# Side-chain replacements in a minibinder against a FabA-like protein

A surface that mixes charged side chains, hydrophobic patches and exposed backbone poses a problem of chemical matching: a binder must cover the nonpolar parts while giving the polar groups partners in place of the water they lose. The site considered here, on a FabA-like domain-containing protein from Chromatiaceae, is such a surface.

Target sequence: MQTSRMPTRRISIPLEHPVFEGHFPGRPIMPGSLLIDLVLAAWENSGGDPVTSVPSVKFHRPVAPGDTLVLHFTPTITGTGAGVRFTCLREETLVCSGLLAPQAP

Starting minibinder, 90 residues: SLDVDYDEVIKLLREAMKESSSEEEAAEKLRKKIEKRYGKPVDVKIKPVVTLRGLPMLMIFIVDKGEPLVPFQLGPDEELRKEFIERFEQ

Folding the sequences together gives this model.
């Protein structure tokens, strides 16, 4: 699954989700924890190995209901071994980035 | 947008926690430390969460008051999350 070309995935943020209740009245913003779950689902759907940890993640901009994100996954080497870097873009603007640490069964 | 250093924010948070007896006090002290360090007014909220996939995270929302629709959120540090909970949520 490592290639010279990075896998790219598109995800659409649902317009309705119970998590948007209370995050933040009048300004619904996707919680970072839900966004990470969506990234992990996209990774698994692209054939990626199961993720056992997320060593780092940074949320640079808010994500709102109805946004469409483009995910890029890049194999990388961390100080603790092989991993995967991801970036989430909204219209070429970086909104989230981080590291995944997948593990073989 | 506010471009803060992850490791620096974690260090400032640990300092703020040592100086505080509540999560609200820690958030206010972190707010002041970030504002002084980066020269921009911010709001701060700190929230331990567990994702639907079971990943524990300590979410640190740093909202640049000049751009009120752009919260900054830091991702997982399981040890820091445990420390925060043990200090403030018992």
């Amino acid at each position: 699954m490592q290639t010279s070309r990075m896998p790219t995935r598109r995800i659409s943020i649902p317009l309705e989700h119970p998590v948007f209740e209370g995050h933040f009245p009048g300004r619904p913003i996707m919680p970072g924890s839900l966004l990470i779950d969506l990234v992990l689902a996209a990774w698994e759907n692209s054939g990626g190995d199961p993720v056992t940890s997320v060593p780092s993640v940074k949320f640079h901009r808010p994500v709102a209901p109805g946004d469409t994100l483009v995910l890029h996954f890049t194999p990388t080497i961390t100080g603790t071994g092989a991993g995967v870097r991801f970036t989430c873009l909204r219209e070429e603007t970086l909104v989230c980035s981080g590291l995944l640490a997948p593990q073989a069964p | 947008s506010l471009d803060v250093d992850y490791d620096e924010v974690i260090k400032l948070l640990r300092e703020a926690m040592k100086e505080s007896s509540s999560e609200e006090e820690a958030a206010e002290k972190l707010r002041k430390k970030i504002e002084k360090r980066y020269g921009k007014p911010v709001d701060v909220k700190i929230k331990p969460v567990v994702t639907l996939r079971g990943l524990p995270m300590l979410m640190i929302f740093i909202v640049d008051k000049g751009e009120p629709l752009v919260p900054f959120q830091l991702g997982p540090d399981e040890e820091l999350r445990k420390e925060f909970i043990e200090r403030f949520e018992q």

All structures and binding effects described here are computational predictions, not laboratory measurements. Each design is made from, and compared with, the best one so far, called the reference. Replacements are always in the binder. The first reference is the starting sequence, which the model cannot place on the target with confidence.

## Val70Met

Val70Met leaves predicted binding about the same. Methionine offers a longer, more flexible hydrophobic side chain at this loop position, but the binder's placement is uncertain with either residue, so there are no reliable contacts to compare. The starting sequence remains the reference.

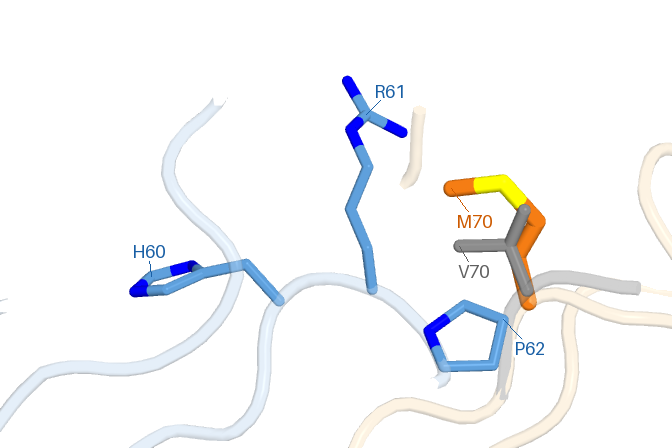
Val70Met with target His60, Arg61 and Pro62, showing the old side chain in gray, the new one in orange and the target residues in blue. These views use one predicted model apiece and draw its polar contacts as dashes; the text counts only contacts that most of the models share.

## Leu69Phe/Gly75Ala

Leu69Phe/Gly75Ala gives a predicted gain. The binder now takes a defined position, with its loop residue Phe69 resting against target Arg27 and its Ala75 forming a backbone-to-backbone hydrogen bond with target strand residue Val57.

An aromatic ring gives arginine a broad face to lie on, and alanine, being less flexible than glycine, may steady the backbone for hydrogen bonding. Either could account for the gain. Both replacements enter the reference.

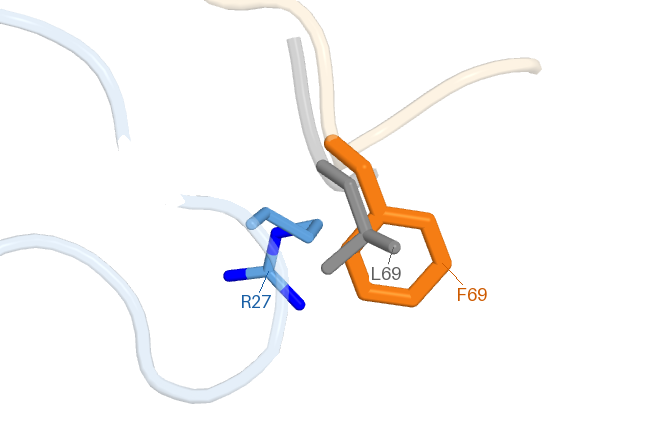
Leu69Phe beside target Arg27, with the old binder laid onto the new pose.

## Arg53Lys/Leu55Glu

With Arg53Lys/Leu55Glu, the modelled interface deteriorates. In the reference, binder loop residue Arg53 lies along Asp37 and Leu40 of a target helix, hydrogen-bonds through its backbone to that aspartate, and forms a salt bridge with target Glu44. Leu55, in the binder's second strand, covers target Leu40, Ser53 and Val54. After the change, the binder can no longer be placed reliably.

Lysine keeps the charge but has less reach, while glutamate brings a charge to a largely nonpolar patch. Both are plausible causes, and neither replacement is kept.

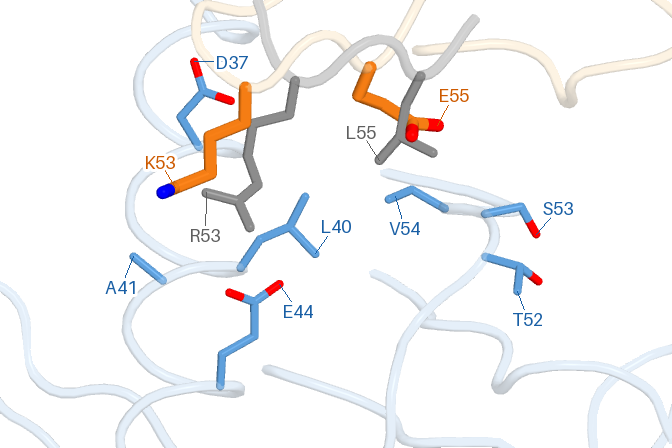
Arg53Lys/Leu55Glu with target Asp37, Leu40, Glu44, Val54 and their neighbours.

## Leu55Ile/Phe69Gly/Phe72Val

The modelled interaction gets stronger with Leu55Ile/Phe69Gly/Phe72Val. Binder Ile55 stays on target Leu40 and Val54 and exchanges target Ser53 for Thr52, so this patch keeps an aliphatic partner. Binder Gly69 only grazes target Arg27, where the ring used to lie. In the binder's third strand, Val72 gives up the faint contact that phenylalanine made with target His60.

Elsewhere, binder Met57 gains contact with target Ser33, and binder Phe61 with target Phe24. Removing the bulky rings may let the binder settle differently, although no single replacement can be credited. This design becomes the reference.

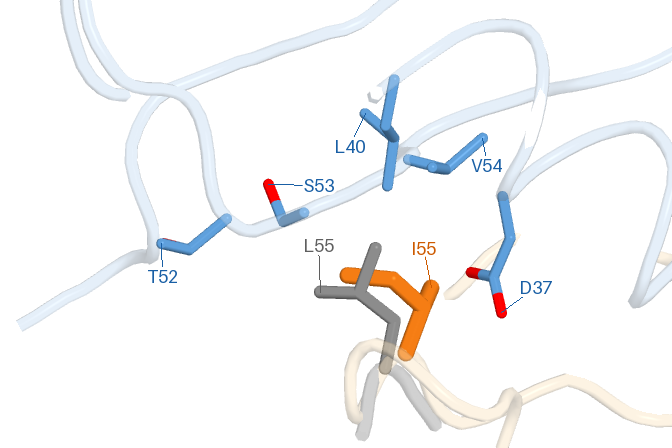
Leu55Ile among target Asp37, Leu40, Thr52, Ser53 and Val54.

## Leu52Ile/Phe61Ala

Leu52Ile/Phe61Ala produces a predicted loss. Binder loop position 52 keeps its hydrogen bond to target Asp37, which runs through the backbone and is available to either isomer. Alanine at binder position 61, in the second strand, no longer reaches target Phe24, and the backbone hydrogen bond between binder Glu78 and target Pro55 disappears. The missing aromatic contact is a likely contributor, though an effect of isoleucine on the loop cannot be excluded. The reference is unchanged.

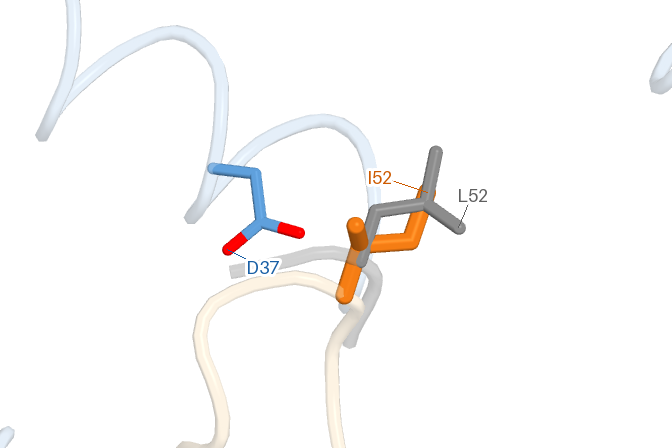
Leu52Ile next to target Asp37.

## Arg53Trp/Phe61Leu/Gln73Trp

Arg53Trp/Phe61Leu/Gln73Trp makes the modelled interaction much weaker, and no dependable binding position remains. In the reference, binder Arg53 spans target Asp37, Leu40, Ala41 and Glu44, and binder Phe61 meets target Phe24. Gln73, in the binder's third strand, hydrogen-bonds to the target backbone at Met30 and Gly32 while lying against target Pro31 and Phe59.

Tryptophan reproduces neither arginine's charge nor glutamine's slim amide, so lost polar pairing and added bulk may both matter. The design is dropped.

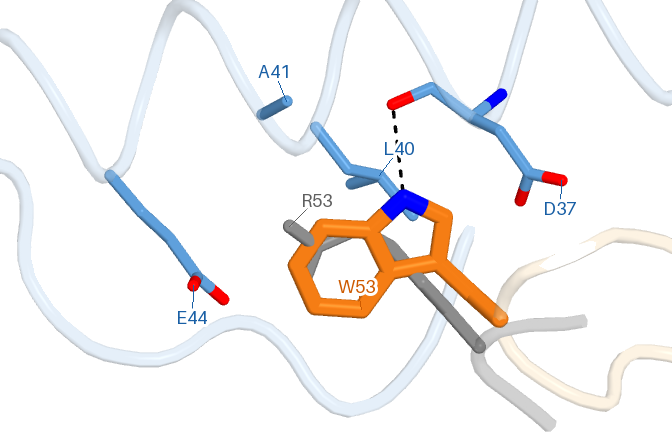
Arg53Trp with target Asp37, Leu40, Ala41 and Glu44.

## Met57Leu

The modelled interface improves with Met57Leu. Methionine at this position in the binder's second strand touches target Ser33, Ile36 and Phe59, whereas leucine retains only Ser33. Farther away, binder Glu78 comes to rest against target Pro55.

The gain belongs to this replacement alone, even though its own reach shrinks. Leucine is shorter and has fewer conformations, and may allow a better fit of the surrounding interface. Leu57 is carried forward.

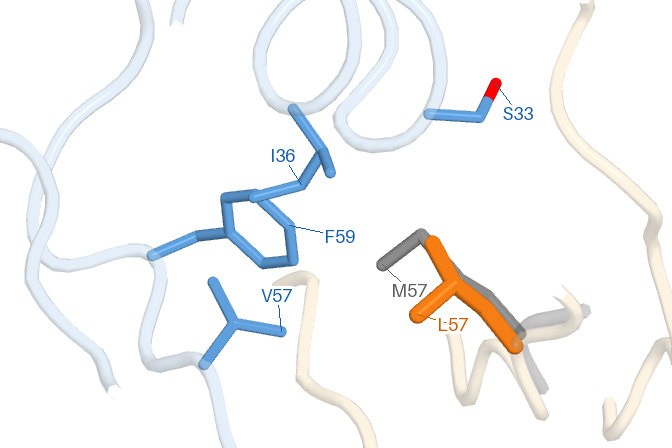
Met57Leu with target Ser33, Ile36, Val57 and Phe59.

## Leu80Phe

Leu80Phe yields a predicted gain. The position lies in the binder's third helix, and neither residue makes a persistent contact with the target, so the contacts do not explain the result. An effect on the binder's internal packing is possible. The reference now includes Phe80.

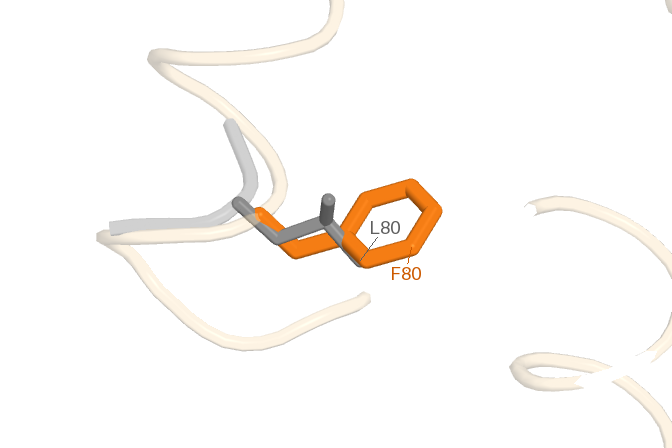
Leu80Phe, with no target residue close enough to be drawn.

## Arg53Trp/Asp77Val

A large predicted loss follows from Arg53Trp/Asp77Val. Binder Trp53 preserves the backbone hydrogen bond to target Asp37 and lies across target Asp37, Leu40, Ala41 and Glu44, but the salt bridge to that glutamate is gone. Binder loop position 77 only brushes target Pro55 and Ser56, whether it holds aspartate or valine.

This suggests that covering the target helix is no substitute for pairing with its charge, although valine could also disturb its own loop. Neither replacement is retained.

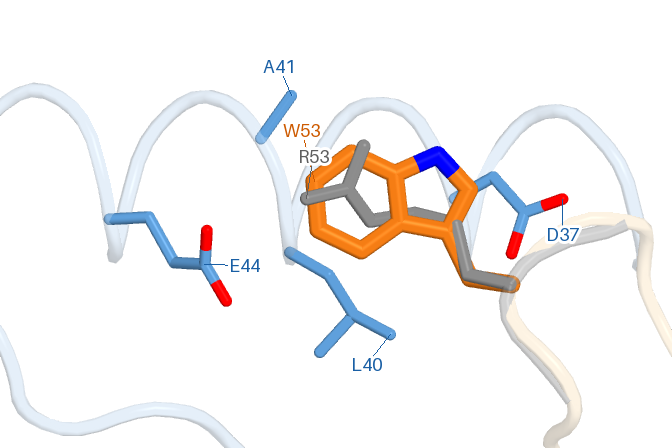
Arg53Trp alongside target helix residues Asp37, Leu40, Ala41 and Glu44.

## Leu52Lys/Gly69Asp/Pro76Leu

Under Leu52Lys/Gly69Asp/Pro76Leu, the modelled interface deteriorates sharply. Binder Lys52 keeps the backbone bond to target Asp37. Binder Gly69, which in the present reference hydrogen-bonds through its backbone to target Arg27, gives way to an aspartate that simply leans on the arginine. Binder loop position 76 has no lasting target contact before or after.

The effects spread: binder Ala75 regains its backbone bond to target Val57 and binder Asp77 meets target Pro55, while binder Leu57, Met59 and Val70 lose target Ser33, Phe59 and Ile29, respectively. The lost packing apparently outweighs the additions, and the reference stands.

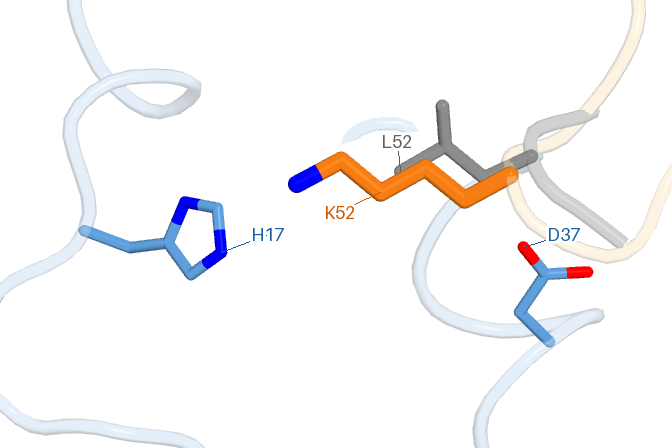
Leu52Lys with target His17 and Asp37.

## Tyr6Phe

Tyr6Phe results in a large predicted loss and is not kept. Both rings, projecting from the binder's first helix, lie against target Lys58, so the contacts offer no explanation. The only chemical difference is the hydroxyl group, which may suit a partly exposed position or support the binder's own structure.

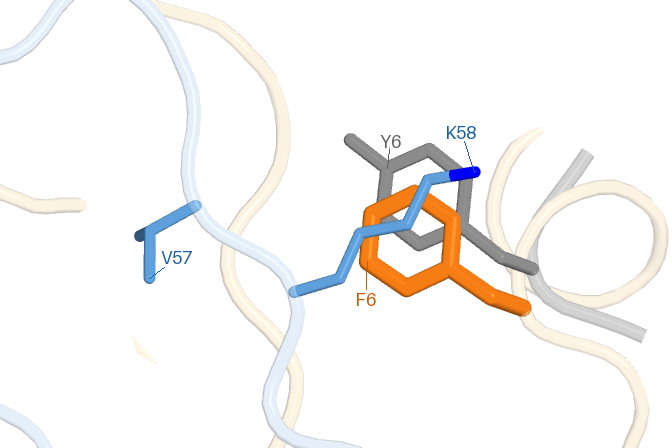
Tyr6Phe beside target Val57 and Lys58.

## Leu74Phe

With Leu74Phe, the modelled interaction gets much weaker. Leucine, in the binder's third strand, makes only glancing contact with target Phe59. Phenylalanine extends this to target Val57 and Lys58 without settling firmly on any of them, and binder Glu78 loses its packing against target Pro55. The larger ring may disturb how this segment lines up with the target strand. Leu74 stays in the reference.

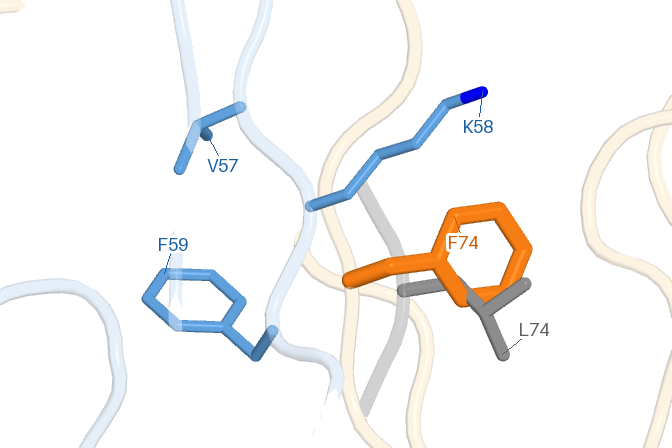
Leu74Phe with target Val57, Lys58 and Phe59.

## Gly69Asp

Gly69Asp alone causes a large predicted loss. The aspartate forms a salt bridge with target Arg27 in place of glycine's backbone hydrogen bond. Opposite charges look like a natural match, but an exposed salt bridge often gains little over hydration, and the loop may need a shape that glycine adopts more easily. Since an earlier reference carried phenylalanine here, that preference may depend on the surrounding sequence. The reference keeps Gly69.

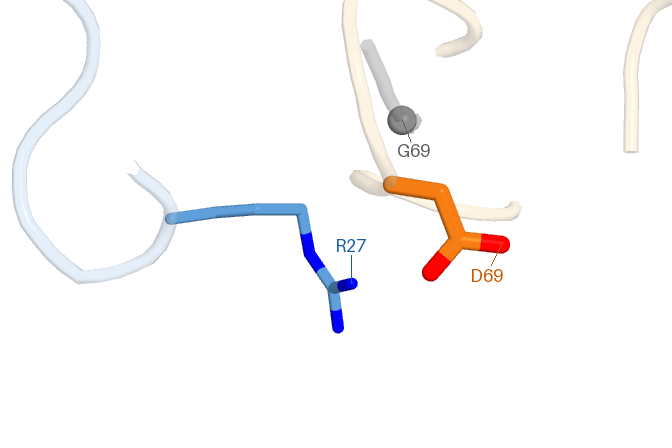
Gly69Asp next to target Arg27.

## Val4Pro

The modelled interface deteriorates markedly with Val4Pro. This loop position near the binder's amino terminus makes no stable target contact with either residue, yet binder Glu78 stops packing against target Pro55. The effect appears indirect: proline restricts the backbone and removes an amide hydrogen, which may alter the binder's conformation. The replacement is discarded.

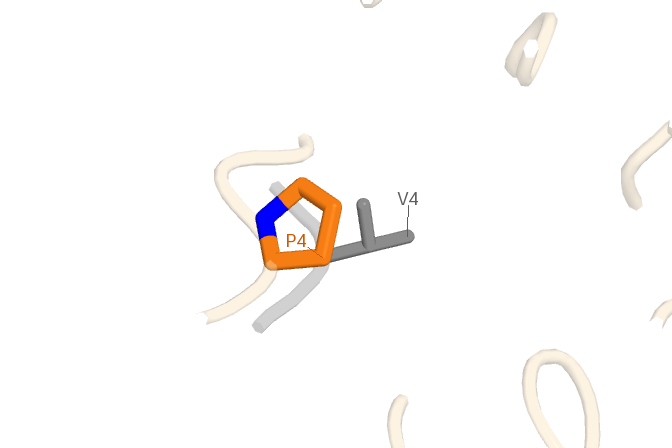
Val4Pro, with no target residue near enough to appear.

## Tyr6Phe/Gly69Asp

Combining Tyr6Phe/Gly69Asp gives a large predicted loss, as each does separately. Binder Phe6 still rests on target Lys58. Binder Asp69 now only skims target Arg27 and Ile29, with neither the backbone hydrogen bond nor a salt bridge, and binder Val70 loses its hold on target Ile29. Neither replacement compensates for the other, and the reference is unchanged.

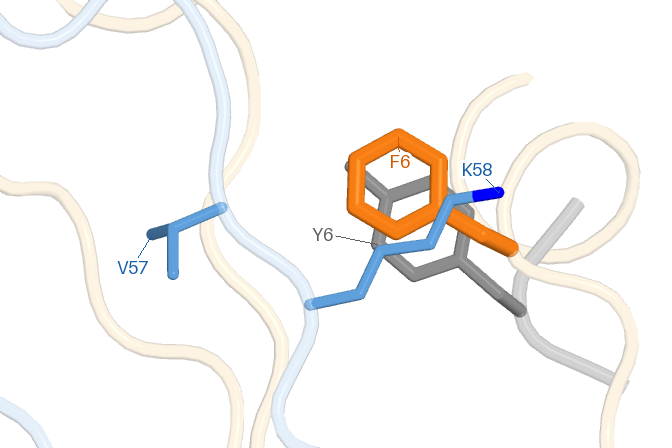
Tyr6Phe in the paired design, with target Val57 and Lys58.

## Tyr6Trp/Arg53Pro/Leu74Met

Tyr6Trp/Arg53Pro/Leu74Met leaves the modelled interaction far weaker, and the binder shifts on the target. Binder Trp6 loses target Lys58, and binder Met74 makes only slight contact with target Val57 and Phe59. Binder Pro53 retains target Leu40 alone, consistent with its lack of both a positive charge for target Glu44 and an amide hydrogen for target Asp37.

Binder Thr51 also loses its hydrogen bond to target Asp37 and its packing there and on target Ser33. Disruption along the target helix is a plausible cause, though the replacements cannot be separated. None is carried forward.

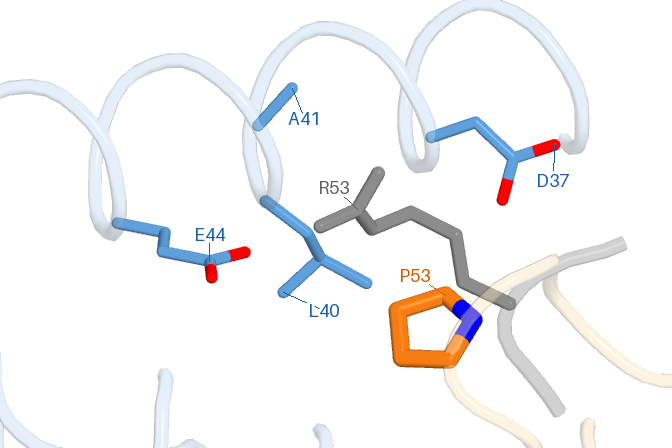
Arg53Pro with target Asp37, Leu40, Ala41 and Glu44.

## Pro76Leu

On its own, Pro76Leu brings a large predicted loss. Neither residue engages the target steadily, but binder Arg53 loses target Leu40, binder Met59 loses target Phe59, and the backbone bond between binder Glu78 and target Pro55 breaks. Proline's rigidity probably helps hold this loop in a shape that positions other residues. The reference retains Pro76.

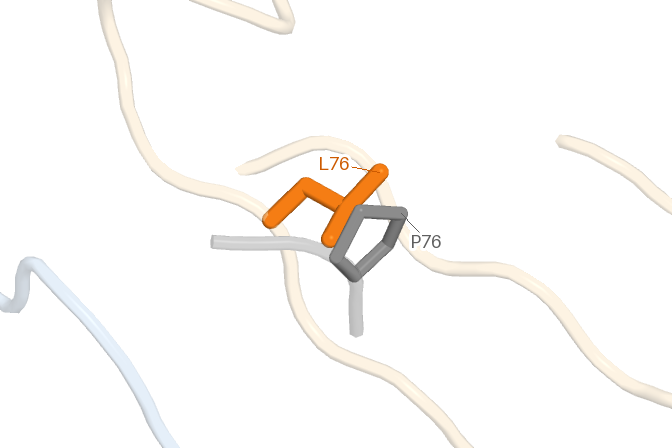
Pro76Leu, with no target residue within drawing distance.

## The final design

The best design is the reference established by Leu80Phe. It differs from the start by Leu55Ile/Met57Leu/Leu69Gly/Phe72Val/Gly75Ala/Leu80Phe, which together give a large predicted gain and a confidently modelled interface.

Final sequence: SLDVDYDEVIKLLREAMKESSSEEEAAEKLRKKIEKRYGKPVDVKIKPVVTLRGIPLLMIFIVDKGEPGVPVQLAPDEEFRKEFIERFEQ

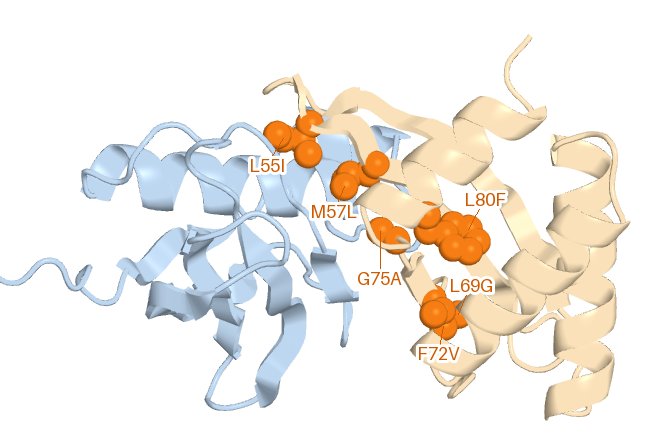
The whole final complex, with the target in pale blue, the binder in pale orange and the side chains that differ from the start as orange spheres.

## What the predictions favor

Along the target helix, the predictions favor polar pairing flanked by aliphatic packing. Binder Thr51 and the backbone of binder Leu52 and Arg53 hydrogen-bond to target Asp37, and the arginine pairs with target Glu44. Binder Ile55 covers target Leu40 and Val54, while leucine is preferred to methionine at binder position 57, against target Ser33. Every design that replaces Arg53 fares worse, although each also carries other changes.

At the target strand and its adjoining loops, the favored binder places Tyr6 on target Lys58, and Met59 and Gln73 on target Phe59, with the glutamine also bonding to the backbone of target Gly32. Binder Glu78 pairs backbone to backbone with target Pro55. Binder Gly69 offers its backbone to target Arg27, and binder Val70 supplies a small hydrophobic group for target Ile29 and Pro62.

The predictions argue against aspartate at binder position 69, phenylalanine at 6 or 74 and, less directly, a charge at 55 or a small side chain at 61. Binder positions without steady target contacts matter as well: the predictions favor proline over leucine at 76, valine over proline at 4, and phenylalanine over leucine at 80.